The target is a Chryseobacterium protein with an AraC/XylS-type helix-turn-helix domain, a fold generally associated with DNA binding. Its site spans several helices and their adjoining loops, offering both charged and hydrophobic side chains to the binder, a nanobody. All structures and binding effects described here came from computation, and none was measured.

Target sequence: MFNEIRDIVEDKAYYKDVGFTISQLSNILKSNNLYISKAIKLNGFSNFSHYLNTCRIENVKKLLQENDISKVTLMYIYTESGFSNQSTFNRVFKQIEGVTPSEYLTNLNIEE

Starting nanobody: QVQLQESGGGLVQAGGSLRLSCAASGRTGSINAVGWFRQAPGKEREFVAAIRMIRGGTKYVDSVKGRFTISRDNSKNTVYLEMNSLKPEDTAVYYCGAATRFYRGYSELENYDYWGQGTQVTVSS

This is the structural model for those sequences.
């Protein structure tokens, strides 16, 4: 069950679609929103939005790892990960990581 | 949600070398740092080395500086501990840990929320 959800959202990268919804996922899987929501909760996520945003932030972190951040913009990175604007990205990043993107990037340059 | 598997332990003579591997699977994109810790019989688990997954900053306990090197392979989700000039006091079970929350430093046990089963390293004199 959650394996089918993961295949669509993560493996096929539907999380990158800014407008992707639980209803669209239900239609693809020939299921319903309640069943999809239950499967997501059983796998440790509060709801569909939390799951989707977790996937998006994981991709942001992957792109930060793969790219020279002096040569790509943060806007490019969050746009490629499914965020349409900086305000939403900043809020979600802080919710998931506990720090703002600015704080995260500053501390990456500090050796303990 | 993260699984870790250590490998590469064994028996080696003093002055010898070993390379430990920590293979990560599951939600590896959530990992902010990987650390190596070790535990000798009757001792507490102690910090050895850590590496940040983004921008690769490293830290070592003083007793291994210049002898041990932590590194990573992005494409394989694997972190290595290269151990050279091994001493009998390096004998321990070596554990890798993954931290999925952000911290300024990663030398403390409480920074890590996932652990491997450990691999034995024995250094004979």
């Amino acid at each position: 069950m959650f394996n089918e959800i993961r295949d669509i959202v993560e493996d096929k990268a539907y999380y990158k679609d800014v407008g992707f919804t639980i209803s669209q996922l239900s239609n693809i899987l020939k299921s319903n929103n309640l069943y999809i929501s239950k499967a997501i909760k059983l796998n440790g996520f509060s709801n569909f939005s939390h799951y989707l945003n977790t996937c998006r932030i994981e991709n942001v972190k992957k792109l930060l790892q793969e790219n020279d951040i002096s040569k790509v913009t943060l806007m490019y990175i969050y746009t490629e990960s499914g965020f349409s604007n900086q305000s939403t990205f900043n809020r979600v990043f802080k919710q998931i990581e506990g720090v703002t993107p600015s704080e995260y990037l500053t501390n990456l340059n500090i050796e303990e | 949600q993260v699984q870790l598997q250590e490998s590469g332990g064994g028996l080696v003579q003093a002055g010898g070398s070993l390379r430990l591997s920590c293979a990560a699977s599951g939600r590896t994109g959530s990992i902010n740092a990987v650390g190596w810790f070790r535990q000798a019989p009757g001792k507490e688990r102690e910090f050895v080395a850590a590496i940040r997954m983004i921008r690769g900053g490293t830290k070592y306990v003083d007793s291994v500086k210049g002898r041990f090197t932590i590194s990573r392979d992005n494409s394989k989700n694997t972190v290595y501990l290269e151990m050279n000039s091994l001493k009998p006091e390096d004998t321990a079970v070596y554990y890798c840990g993954a931290a999925t929350r952000f911290y300024r430093g990663y030398s403390e046990l409480e920074n890590y929320d996932y652990w491997g089963q450990g691999t034995q390293v024995t250094v004979s004199s």

Residues are numbered sequentially along each chain, without an antibody numbering scheme. In the starting model, Arg27 of CDR1 formed salt bridges with the target's Glu10 and Glu58, while Asn32 hydrogen-bonded to the target's Lys61 and Glu97. Ile54 of CDR2 lay against the target's Lys61, Leu64, Gln65, Tyr104 and Leu108, and Phe102 of CDR3 against its Val99, Tyr104 and Asn107. Every mutation below was made in the nanobody, and each variant was compared with the reference, meaning the best design up to that point.

Histidine in place of Arg104, together with arginine in place of Ser107, was predicted to be deleterious. Within CDR3, His104 hydrogen-bonded to the target's Asn107, which the arginine had only grazed, and position 107 had no steady contact with either side chain. Elsewhere the nanobody's Lys59 lost its packing against target Glu112. The new hydrogen bond was not enough to improve the design, and the starting sequence remained the reference.

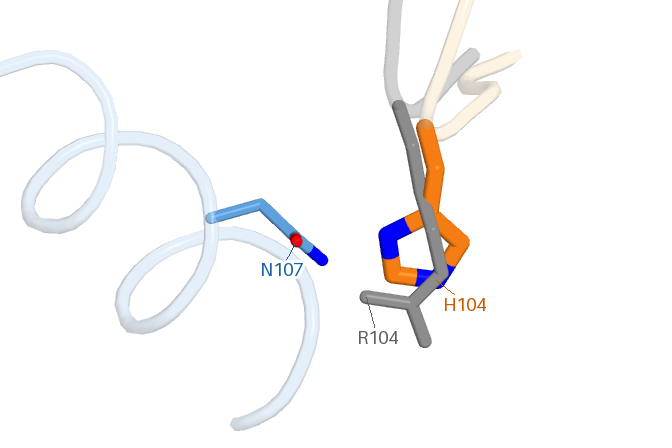
Histidine in place of Arg104 near target Asn107, with the old side chain gray, the new one orange and the target's residues blue. Each close-up shows one of several predicted models, with close polar atoms joined by dashes; the text follows the consensus of the predictions, so the two can differ.

Asparagine in place of Arg52 was expected to enhance affinity. The long CDR2 arginine had merely brushed the target's Asn107 and Ile110, whereas asparagine packed against Ile110. The nanobody's Tyr106 also reached Ile110, its Met53 backbone hydrogen-bonded to target Gln65, and its Asn32 picked up the packing on target Tyr104 that Ile54 gave up. A shorter, uncharged side chain probably let the loops settle better on this surface. This variant became the reference.

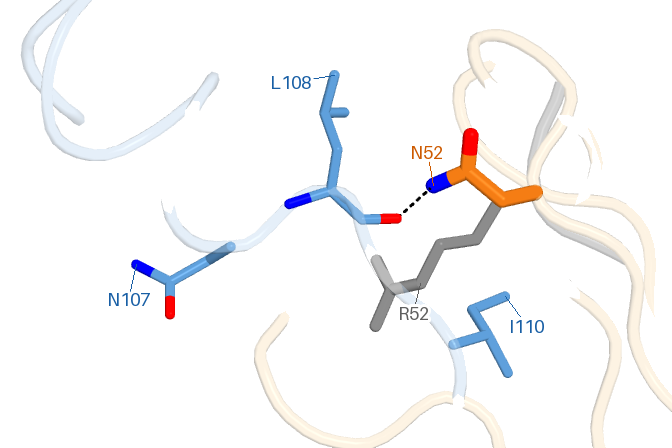
Asparagine in place of Arg52, beside target Asn107, Leu108 and Ile110.

A variant with lysine in place of Arg27 and threonine in place of Ile51 was expected to hurt binding badly. It could not be placed on the target with confidence. Arg27 had paired with the target's Glu10 and Glu58 and rested on its Phe45, a job that lysine, with the same charge but no broad, flat guanidinium group, may do less well. Ile51 had no steady target contact, but a polar replacement could have disturbed the base of CDR2, so either mutation may have been responsible.

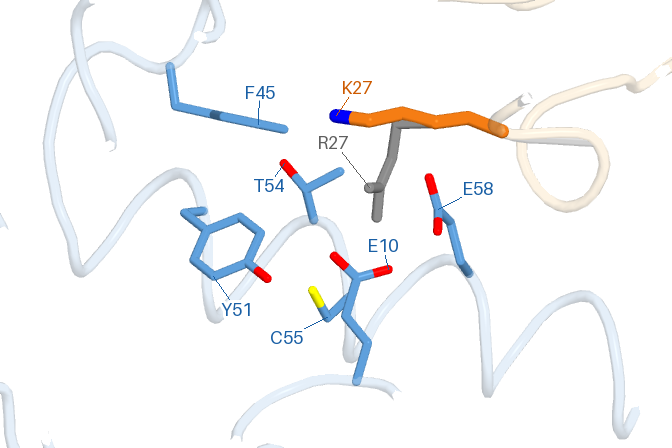
Lysine in place of Arg27, laid onto the earlier design's pose near target Glu10, Phe45 and Glu58.

Putting leucine in place of Phe102 and tryptophan in place of Tyr106 was predicted to reduce affinity. Leu102 still touched the target's Tyr104 and Asn107 but lacked phenylalanine's packing on Val99 and its backbone hydrogen bond with Glu97. Trp106 only skimmed target Ile110, where tyrosine had packed, and the nanobody's Asn52 lost that partner too. Both CDR3 changes thinned the interface, and the pair was dropped.

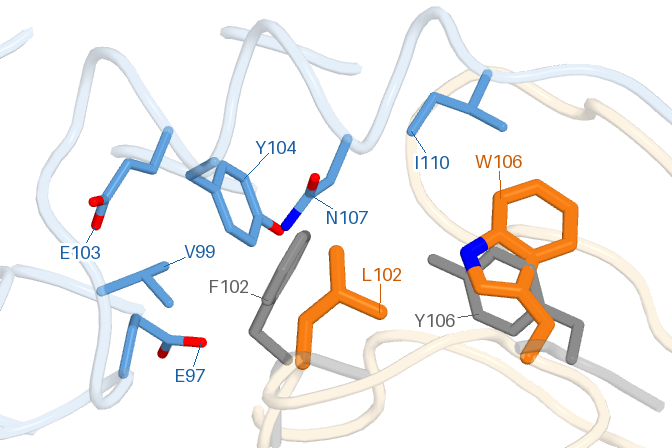
Leucine in place of Phe102 and tryptophan in place of Tyr106, with target Glu97, Val99, Tyr104, Asn107 and Ile110.

With serine in place of both Asn52 and Arg55, the predicted effect was strongly deleterious. No reliable pose emerged. In the reference these CDR2 residues had packed on the target's Ile110 and Leu108, respectively. Serine may simply have been too small to cover those hydrophobic side chains, though the damage could not be assigned to either position.

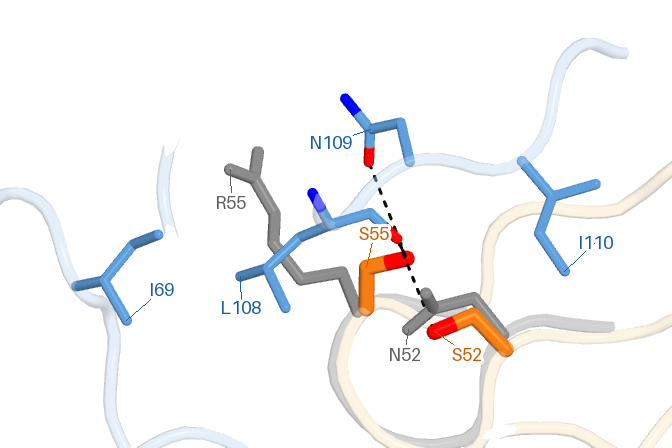
Serine in place of Asn52 and Arg55, near target Ile69, Leu108, Asn109 and Ile110.

Tryptophan in place of Tyr106, this time alone, was expected to hurt. The larger ring packed against the target's Glu111 instead of Ile110, exchanging a hydrophobic neighbour for a charged one, which may be a poor trade for an indole. It also suggested that tryptophan had contributed to the earlier setback alongside Leu102.

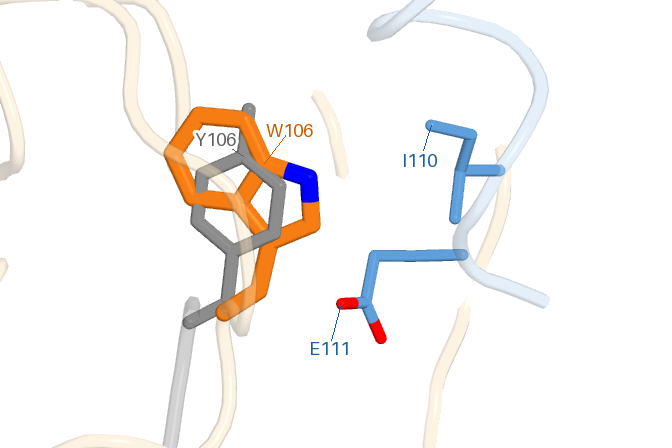
Tryptophan in place of Tyr106, beside target Ile110 and Glu111.

Leucine in place of Ile54 was predicted to reduce affinity sharply. Leucine kept the packing against the target's Leu64, Gln65 and Leu108 and even added Tyr104, but over in CDR3, Phe102 lost its backbone hydrogen bond with target Glu97. The two side chains are isomers, so shape is the likely issue: moving the branch point may have shifted how the nanobody sat against these helices.

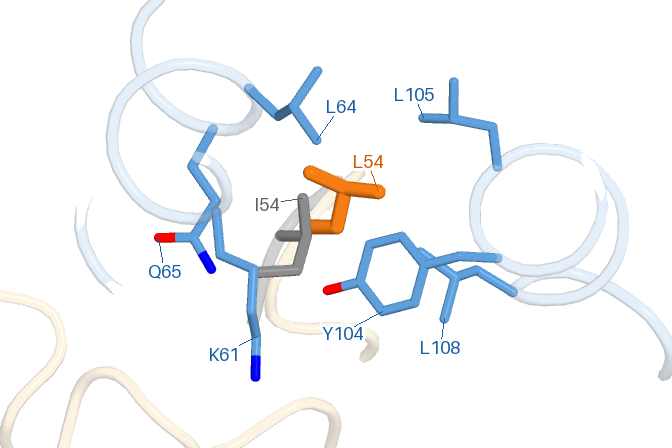
Leucine in place of Ile54, among target Leu64, Gln65, Tyr104 and Leu108.

Valine in place of Ile54, combined with serine in place of Arg101, was also expected to be highly deleterious. The modelling gave no trustworthy complex. Valine keeps isoleucine's branching but is a carbon shorter, and may have underfilled the space by the target's Leu64, Gln65 and Leu108. Arg101 had made only glancing contact with target Ile96, Glu97 and Gly98, although losing its charge could have mattered too.

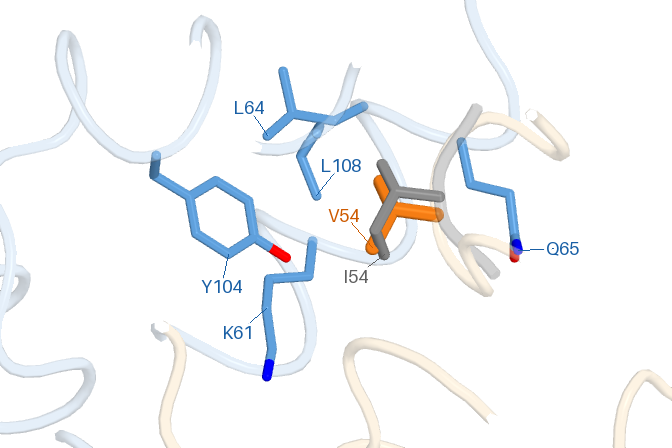
Valine in place of Ile54, with target Lys61, Leu64, Gln65, Tyr104 and Leu108.

When leucine was put in place of both Ile54 and Phe102, predicted affinity fell steeply. Again there was no dependable binding pose. The variant altered both the CDR2 contact around target Leu64 and the CDR3 contact around target Val99. Since Leu54 had been very damaging alone, this said little about Leu102.

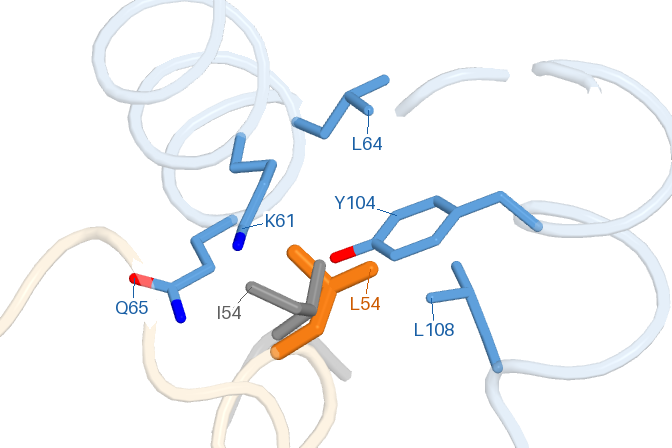
Leucine in place of Ile54, shown with target Leu64, Gln65, Tyr104 and Leu108.

Lysine in place of Arg101, along with proline in place of Tyr106, was predicted to be deleterious. Locally little looked amiss, as Lys101 packed on the target's Glu97 and Pro106 kept the contact with its Ile110. However, the backbone hydrogen bond between the nanobody's Phe102 and Glu97 disappeared. Either mutation might have nudged CDR3 out of alignment.

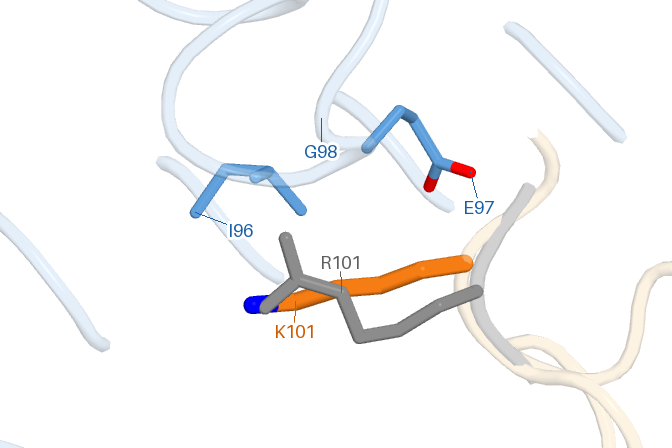
Lysine in place of Arg101, next to target Ile96, Glu97 and Gly98.

The combination of histidine in place of Gly29 and lysine in place of Tyr106 was expected to reduce affinity. In CDR1, glycine had lightly touched the target's Glu58 and Lys61, while histidine packed on Lys62. Lys106 gave up tyrosine's contact with target Ile110 and found no steady substitute. That loss, or reduced backbone freedom at position 29, could have been the cost, but the contacts did not settle which.

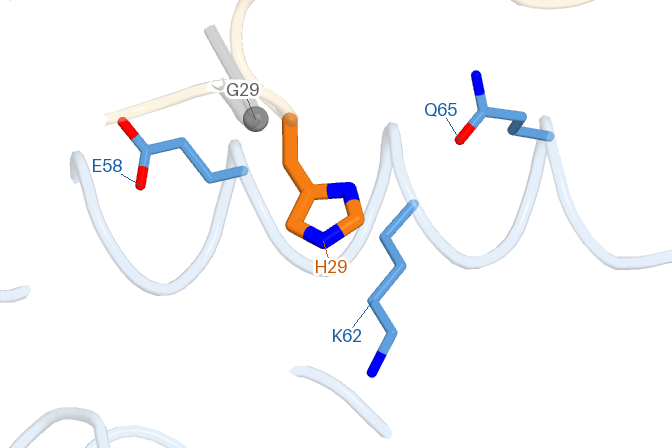
Histidine in place of Gly29, near target Glu58, Lys62 and Gln65.

Isoleucine in place of both Thr100 and Arg101 was expected to hurt. Like the residues they replaced, the isoleucines made only marginal contact around the target's Glu97. The nanobody's Gly29 gained a backbone hydrogen bond to target Lys61, but Phe102 lost its own with Glu97. Greasy, branched side chains probably suited this acidic spot and its exposed backbone poorly.

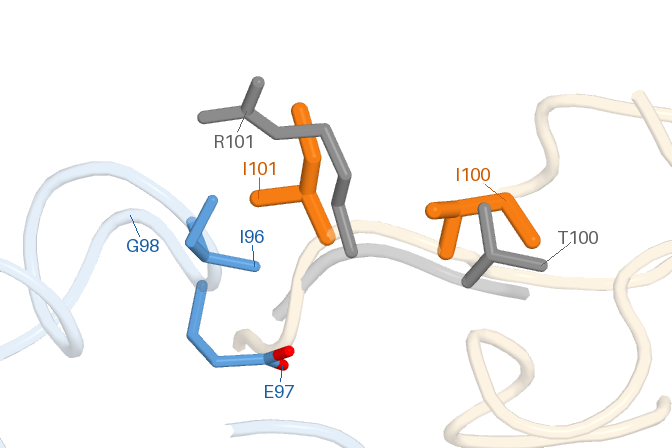
Isoleucine in place of Thr100 and Arg101, facing target Ile96, Glu97 and Gly98.

For serine in place of Gly57 with leucine in place of Phe102, the prediction was a large drop in affinity. Ser57 in CDR2 hydrogen-bonded to the backbone of the target's Leu108 and Ile110, and the backbones of Gly29 and Leu102 bonded to target Lys61 and Asn107, respectively. Yet position 102 again lost target Glu97 and Val99. The added bonds apparently could not make up for that, or for any strain from replacing a loop glycine.

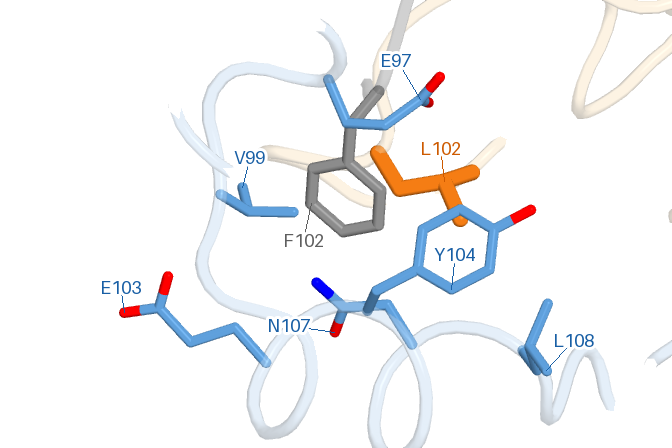
Leucine in place of Phe102, with target Glu97, Val99, Tyr104 and Asn107.

Proline in place of Arg104, paired with arginine in place of Tyr106, was predicted to be beneficial. The direct contacts hardly explained it: Pro104 just grazed the target's Gly98, where arginine had no steady partner, and Arg106 gave up the packing on target Ile110. The gains lay elsewhere, with the nanobody's Arg101 packing on target Glu97 and its Gln1 reaching target Phe45 and the backbone of Gly44. Proline may have stiffened CDR3 in a useful shape, though neither mutation was tested alone. Both were carried into the new reference.

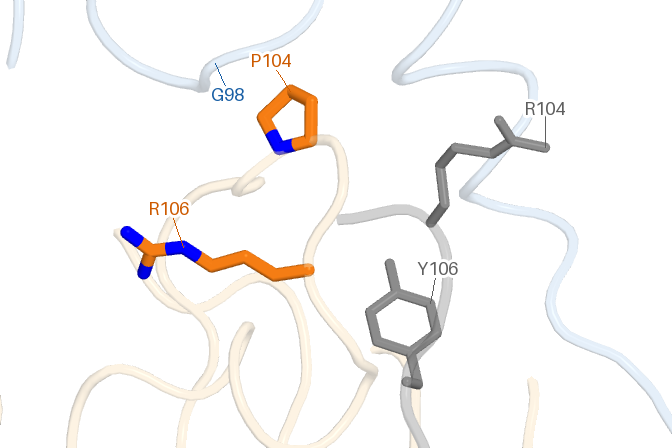
Proline in place of Arg104 and arginine in place of Tyr106, with target Gly98 and the old binder laid onto the new pose.

Lysine in place of Tyr103 was expected to reduce affinity. Neither side chain held a steady contact with the target, and the nanobody's Pro104 even gained packing on target Val99. The interface offered no explanation, though the tyrosine may have supported CDR3 from within the nanobody.

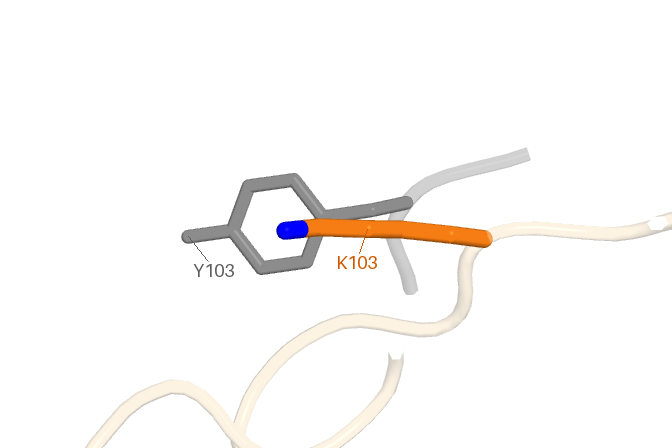
Lysine in place of Tyr103, with no target residue close enough to be drawn.

A variant carrying phenylalanine in place of Asn52 and tyrosine in place of Thr58 was predicted to be severely deleterious. Its position on the target could not be established. In the reference, Asn52 had packed on the target's Leu108 and Ile110, and Thr58 had shared a backbone hydrogen bond with Ile110. Aromatic rings may have crowded this close approach of CDR2 to the target's C-terminal tail.

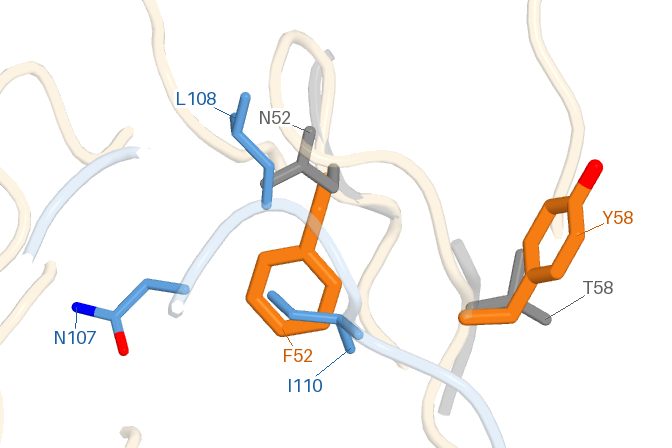
Phenylalanine in place of Asn52 and tyrosine in place of Thr58, laid onto the earlier design's pose near target Asn107, Leu108 and Ile110.

Tyrosine in place of Arg55, with leucine in place of Phe102, was expected to hurt a great deal. Arg55 had hydrogen-bonded to the backbone of the target's Leu64 and Asn67 and packed on Ile69 and Leu108, of which tyrosine kept only Leu108. Leu102 retained the bond with target Glu97 but traded Val99 for Tyr104. The nanobody's Ile54 and Lys59 lost target Leu108 and Glu112, respectively, while Arg101 gained bonds to the backbone of target Gln95 and Ile96 and Pro104 packed on Val99. A plausible cause was that tyrosine cannot match arginine's ability to donate hydrogen bonds to backbone carbonyls at a helix end, though Leu102 may have shared the blame.

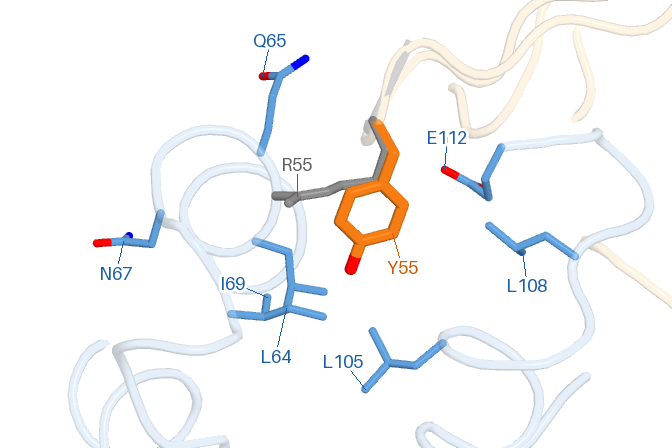
Tyrosine in place of Arg55, near target Leu64, Asn67, Ile69 and Leu108.

Tryptophan in place of Arg55 and tyrosine in place of Lys59 were together predicted to weaken affinity greatly. No convincing complex was obtained. Besides removing arginine's bonding to the target backbone, the variant replaced a lysine that had lain against the target's Ile110 and Glu112. Losing both positive charges near an acidic tail could have been costly, as could the bulk of the rings.

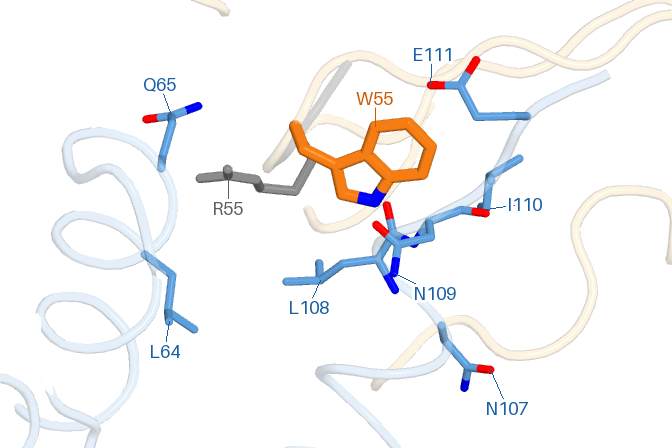
Tryptophan in place of Arg55, laid onto the earlier design's pose near target Leu64, Gln65, Leu108 and Ile110.

Leucine in place of Ile51, together with isoleucine in place of Ala99, was expected to help. Leu51 only brushed the target's Ile110, and the nanobody's position 99 had no steady contact before or after. In CDR3, however, Arg101 gained a hydrogen bond to the backbone of target Ile96, Phe102 reached target Leu108, and Pro104 packed on target Val99. Gln1 and Arg55 lost their packing on target Phe45 and Leu108, respectively. The mutations probably acted indirectly, by adjusting how the loops were supported, and both were kept.

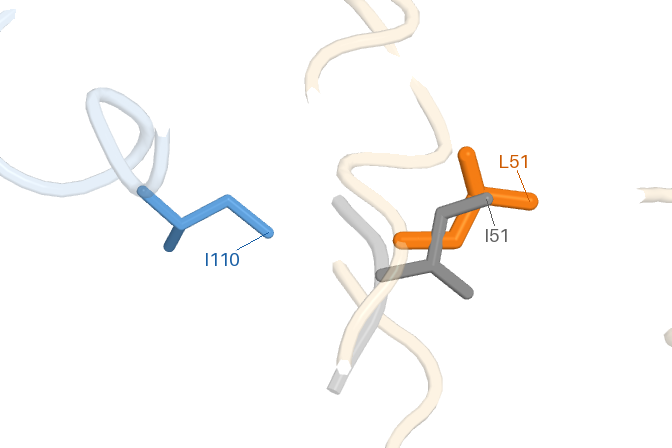
Leucine in place of Ile51, near target Ile110.

That variant was the best overall, with a confidently modelled interface and a predicted outcome far better than the starting design's. It carried Leu51, Asn52, Ile99, Pro104 and Arg106.

Final nanobody: QVQLQESGGGLVQAGGSLRLSCAASGRTGSINAVGWFRQAPGKEREFVAALNMIRGGTKYVDSVKGRFTISRDNSKNTVYLEMNSLKPEDTAVYYCGAITRFYPGRSELENYDYWGQGTQVTVSS

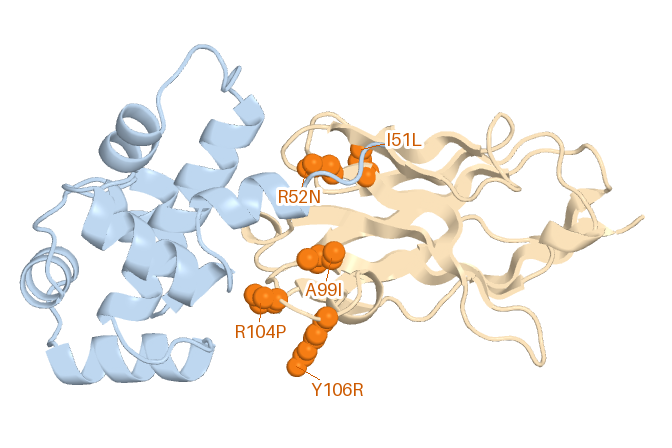
The final complex, with the target pale blue, the nanobody pale orange and the side chains that differ from the start as orange spheres.

For this target, the predictions favored keeping the main contacts and refining the residues around them. In CDR1, that meant Arg27 against the target's Glu10, Glu58 and Phe45, and Asn32 hydrogen-bonding to its Lys61, Glu97 and Tyr104. In CDR2, they favored compact, neutral asparagine at 52 beside target Leu108 and Ile110, isoleucine at 54 against target Leu64, Gln65 and Leu108, and arginine at 55 to engage the target backbone at Leu64 and Asn67. In CDR3, they favored Arg101 along the backbone of target Gln95 and Ile96, and aromatic Phe102 covering target Val99, Tyr104, Asn107 and Leu108 while its backbone bonded to Glu97. Pro104 with Arg106, and Leu51 with Ile99, were supported only as pairs.

The clearest things to avoid, each predicted to hurt on its own, were leucine at nanobody position 54, lysine at 103 and tryptophan at 106. Variants with serine or aromatic rings at 52 or 55, or leucine at 102, also fared poorly, though always alongside another mutation. An extra hydrogen bond was no guarantee of progress, and the predictions consistently disfavored variants that lost the backbone pairing between nanobody position 102 and the target's Glu97.